An arginine on a loop of the target, reached by two binder helices at once, was the most distinctive residue of this site. The target was biotin--[biotin carboxyl-carrier protein] ligase from Alphaproteobacteria, and the binder was a 94-residue minibinder. All structures and effects on binding here were computed, not measured in a lab.

Target: MSQAWPVHHLGTIDSTNSEAKRRAAAGAIADCWLVAEQQSAGRGRLQRAWISPPGNLFATALFREPGGMAVAIRLPFAAALAVSDVAVQLAPGTDARLKWPNDVRIDGAKLSGILIETGSHADSVWVAAGIGINVSHVPDSAGQSATCIAALRGDTAVTTDMVLEALRAAFARRLEQARGGFASLRTDWLERAEGLGATIRVTAAGEPIEGVFEDMDASGALVLRLPNGVLQTIRAGDVDLVRKV

Starting binder: GPHITAEQAFLIRQILLNLEDNTDDEEMYKELQKLVYMFADIYDHYQADPDDPEIKEELEEFQEKFDELKEKFPDPDFEPMYKYMDELVEEILS

That arginine, R235, began in contact with the binder's R13, A40 and D44. Binder helix 1 also ran past target I73 and R45, while helix 4 rested on target M69. Each mutant was built on the best design so far and compared with it.

Under T23H, the interface was predicted to become neither stronger nor weaker. This binder loop residue went from grazing target Q47 to hydrogen bonding with it through the backbone. An exposed bond may add little when water can do the same job, and T23 stayed.

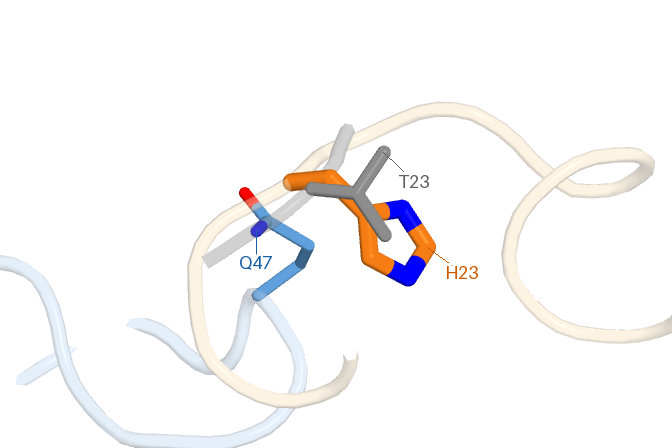
T23H beside target Q47, with the old side chain gray, the new one orange and the target blue. The close-ups each come from a single predicted structure, whose polar contacts are dashed; the text goes by what most predictions agree on, which may be fewer bonds.

After A40E, the binder was expected to bind about as before. Both side chains lay against target R235 from helix 2. Glutamate offered a complementary charge but formed no salt bridge, and the mutation was not kept.

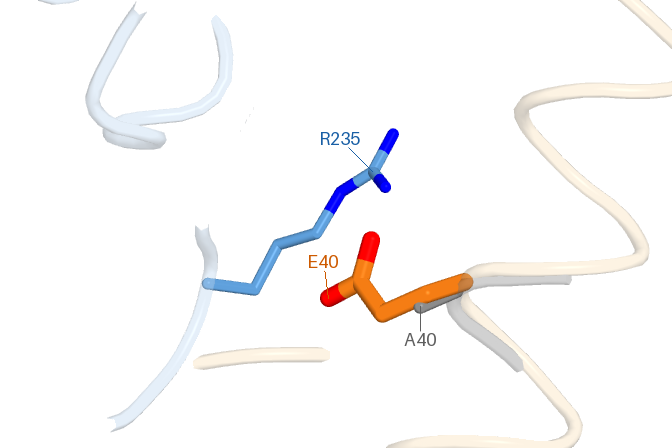
A40E beside target R235.

Under D21V with P80K, predicted binding was worse, and both were dropped. D21 in helix 1 had formed a salt bridge with target R45, and P80 in helix 4 had nestled among target M69, G119, S120 and V125. The mutant could not be placed reliably. Either the lost charge pair or a lysine on a largely nonpolar patch could have been responsible.

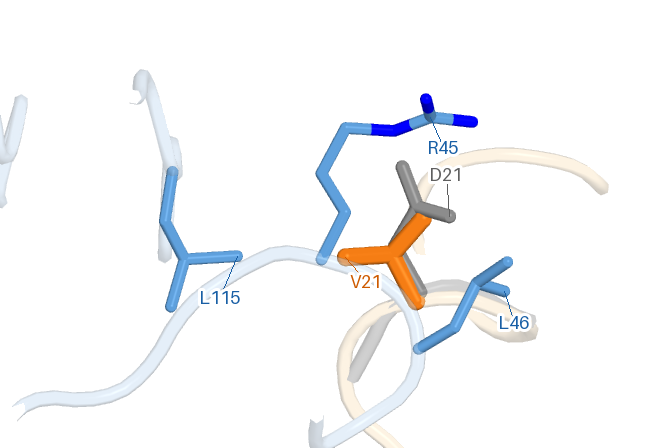
D21V, laid onto the earlier design's pose, near target R45, L46 and L115.

With D21Q, the modelled interface stayed about as strong, so D21 remained. Glutamine gave up the salt bridge but still leaned on target R45, and its backbone bonded to that of target L46. The negative charge therefore seemed dispensable.

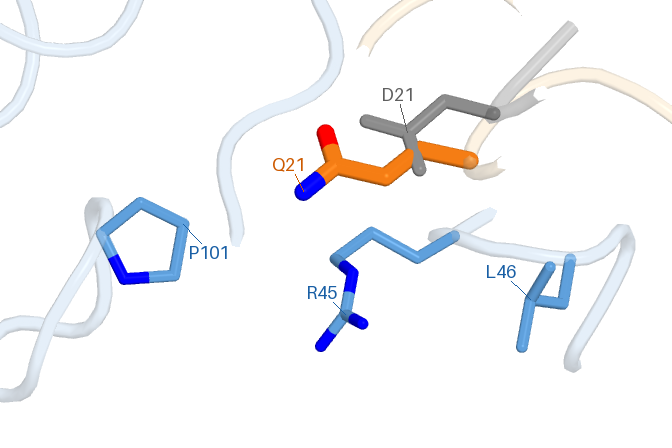
D21Q near target R45, L46 and P101.

After D77N, the binder was predicted to bind far tighter, and this became the best design so far. The helix 4 residue traded a salt bridge with target K21 for packing against target W126. Elsewhere, binder A6 reached target A218, and binder Y43 and Q47 engaged target R235. A neutral amide may be easier to bury beside tryptophan than a carboxylate, though the distant contacts could also have contributed.

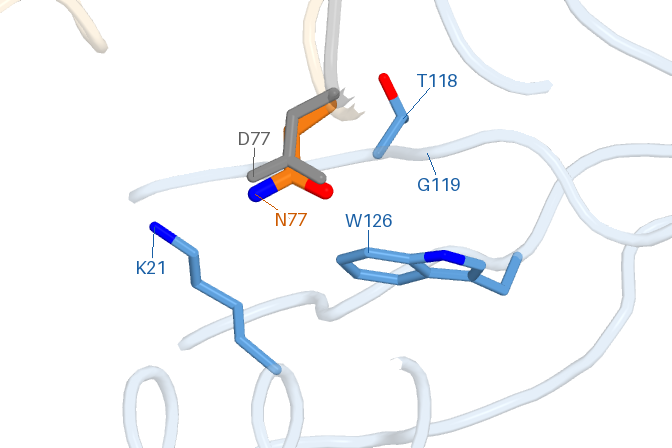
D77N among target K21, T118, G119 and W126.

Under N22K, computed binding was far worse, and N22 stayed. At the end of helix 1, asparagine had bonded to the backbone of target I116 and, through its own backbone, to target Q47. No dependable pose emerged for the mutant, so I can only infer that lysine was too long for this spot.

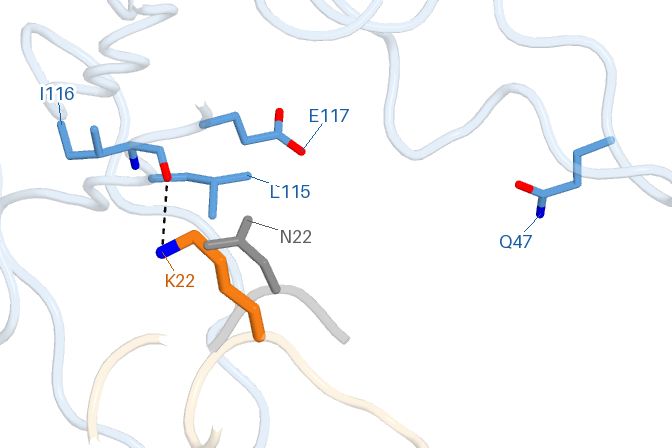
N22K near target Q47, L115, I116 and E117.

With R13D and Y84N, the interface was predicted to become far weaker, and neither was kept. R13 in helix 1 had lain against target W100 and R235, bonding to the latter's backbone, while Y84 in helix 4 had covered target M69 and A70. Both replacements were shorter and probably lost those contacts, but the pose was uncertain and the blame could not be divided.

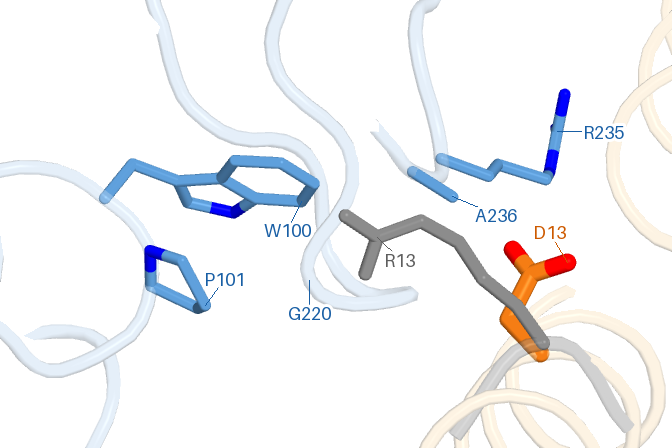
R13D near target W100, P101, G220, R235 and A236.

After E20H, the binder was expected to bind more loosely, so E20 remained. Histidine packed against target L46, which this helix 1 glutamate had only brushed. The contacts did not explain the loss.

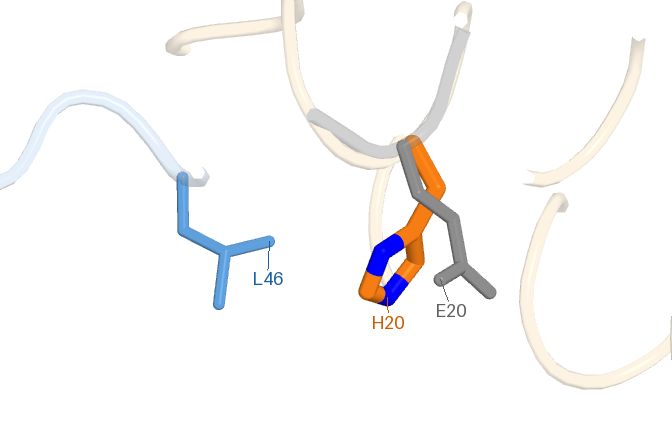
E20H beside target L46.

Under R13P, modelled binding was far worse, and R13 stayed. Proline still touched target R235 but lost both the bond to its backbone and the packing on target W100. Contacts also shifted along helix 1, with binder E7 losing its salt bridge to target R74. Arginine's reach probably mattered, and proline, lacking a backbone NH, may also have strained the helix.

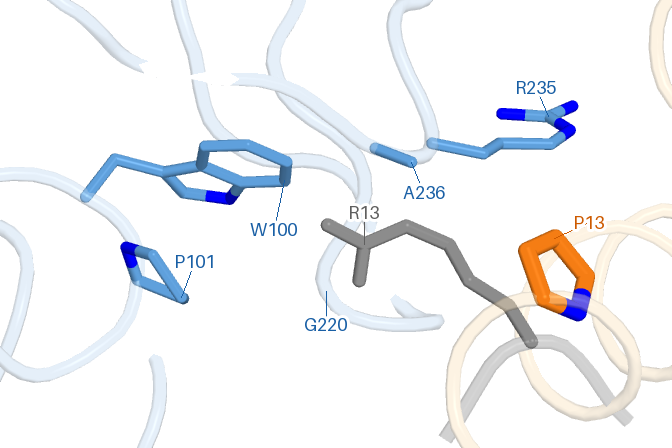
R13P near target W100, P101, G220, R235 and A236.

With the binder mutations N18M and Q47L, the predicted interface became far stronger, and both were carried forward. In helix 1, N18 had touched only target I73, whereas methionine also reached target P76 and I116. In helix 2, leucine gave up the glutamine's hydrogen bond to target R235 and scarcely met it. Filling a hydrophobic patch seemed the likelier explanation, but neither mutation was tried alone.

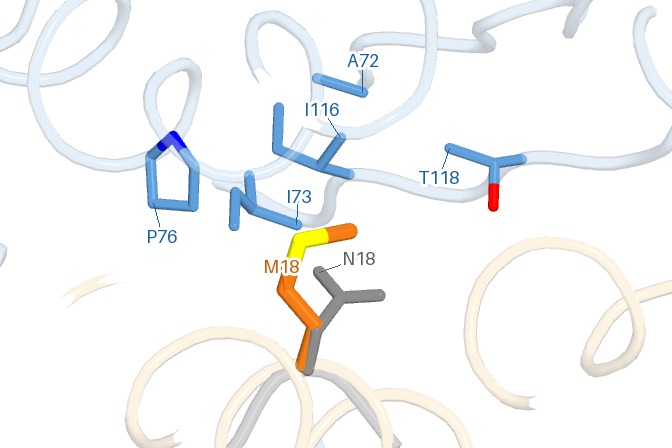
N18M among target A72, I73, P76, I116 and T118.

After I15S with D21V, the binder was predicted to bind far more loosely, and the pair was dropped. Serine largely lost the packing that I15 had made from helix 1 onto target I73. Valine kept touching target R45 but lost the backbone bond that D21 by then made to target L46. Lost hydrophobic contact and valine's modest helix propensity were both plausible causes.

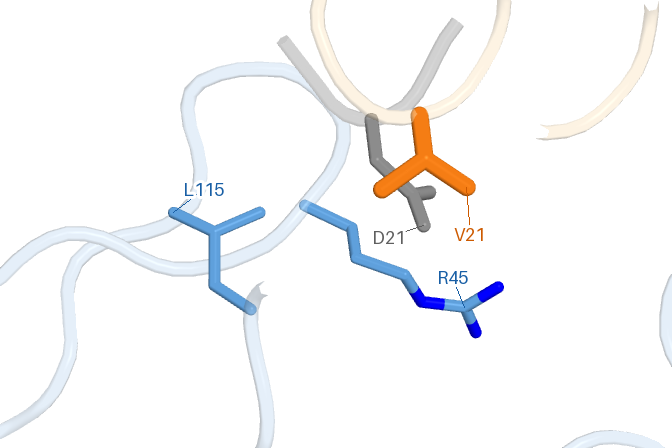
D21V near target R45 and L115.

Under A40I with D44W, computed binding was far worse, so neither stayed. Both new helix 2 side chains pressed on target R235, but the salt bridge from binder D44 disappeared, as did the one between binder E7 and target R74. Surrounding an arginine with bulky groups while removing its countercharge was probably costly.

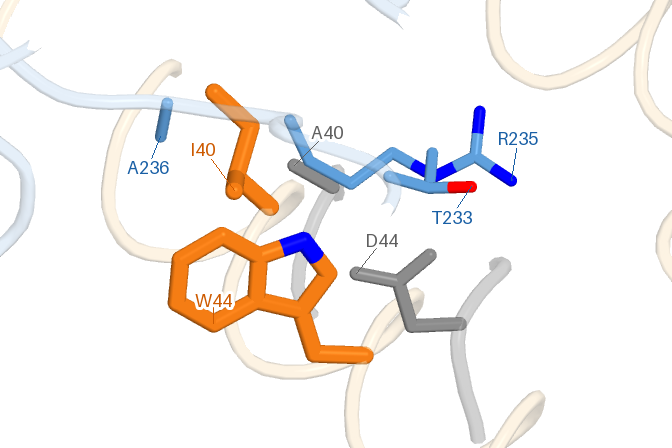
D44W and A40I near target T233, R235 and A236.

With Q14V and N22H, the interface was expected to become weaker, and both were set aside. In helix 1, valine added target F77 to the glutamine's contact with target I73. Histidine kept the bond to target I116 and met target E117, but lost the bond to target Q47. Binder D24 also left that glutamine, and binder Y37 lost its bond to target A205. The extra packing apparently did not repay these losses.

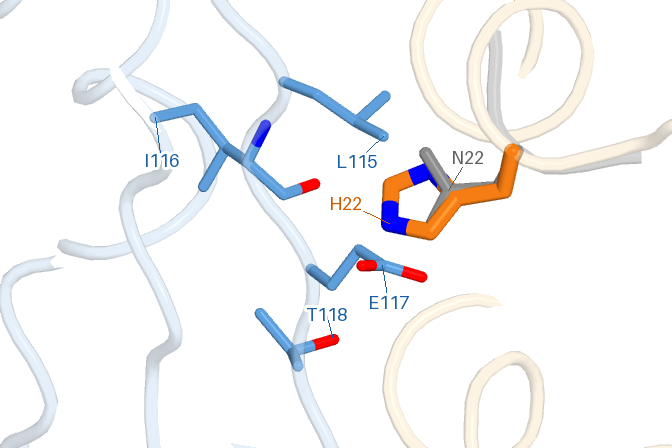
N22H near target L115, I116, E117 and T118.

After L11A with V36L, the binder was predicted to bind tighter, making this the best design so far. Alanine in helix 1 mostly withdrew from target I73, while leucine in helix 2 sat on target A236 as valine had. Binder F10 gained contact with target I73 and binder Q14 with target F77, although binder I15 slipped off I73 and the E7 salt bridge was lost. Helix 1 may have settled more comfortably, but neither mutation could be credited separately.

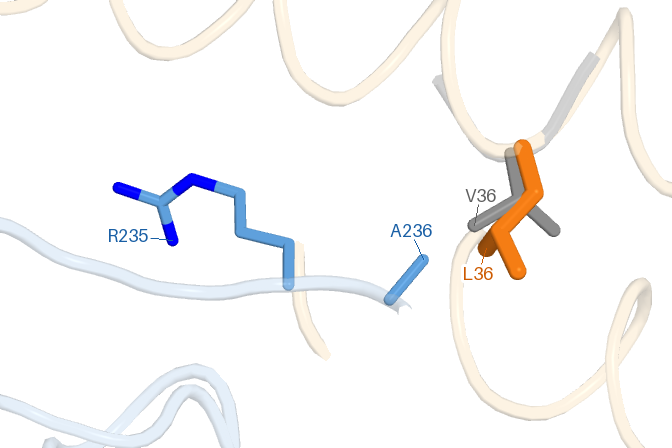
V36L beside target R235 and A236.

Under I15L with N22D, predicted binding was essentially unaffected, and the pair was not kept. Leucine restored packing on target I73. Aspartate held the backbone bond to target Q47, but lost the bond to target I116 and put a negative charge near target E117. A gain and a loss may have cancelled, or both may have been small.

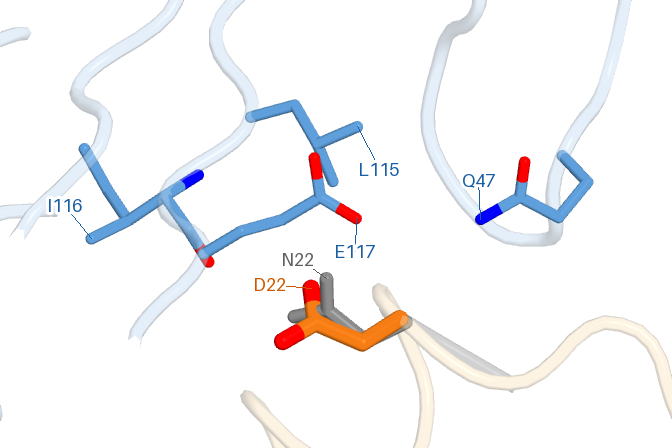
N22D near target Q47, L115, I116 and E117.

The best design overall carried L11A, N18M, V36L, Q47L and D77N. It was predicted to bind far better than the start, with a confidently modelled interface.

Final binder: GPHITAEQAFAIRQILLMLEDNTDDEEMYKELQKLLYMFADIYDHYLADPDDPEIKEELEEFQEKFDELKEKFPDPNFEPMYKYMDELVEEILS

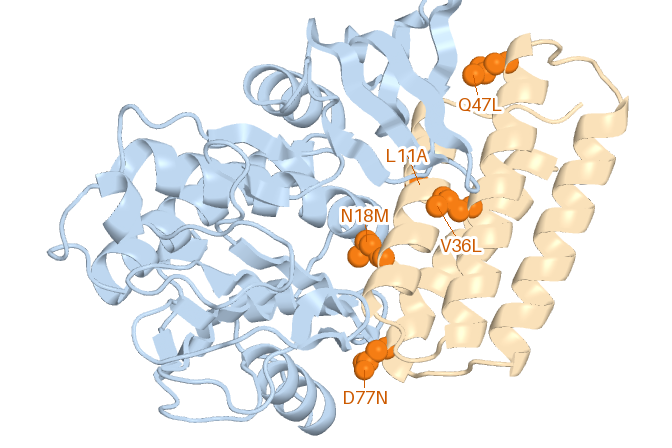
The final complex, with the target pale blue, the binder pale orange and the side chains changed from the start as orange spheres.

For this target, the predictions favored a hydrophobic center on binder helix 1: aromatic F10 against target I73, F77 and F182, and flexible M18 across target I73, P76 and I116. Polar residues flanked it, with the long R13 reaching the backbone of target R235 and the compact N22 bonding to target Q47 and I116. Binder position 21 accepted aspartate or glutamine beside target R45. On helix 2, the favored arrangement paired acidic D44 with target R235 and laid L36 and Y37 on target A236. On helix 4, it put neutral N77 beside target W126, the clearest gain from a single mutation, with P80, M81 and Y84 covering target M69.

The predictions argued against proline at binder position 13, histidine at 20 and lysine at 22. Less certainly, because they came in pairs, they disfavored aspartate at 13, serine at 15, valine at 21, bulky hydrophobic residues at 40 and 44, and polar replacements at 80 and 84.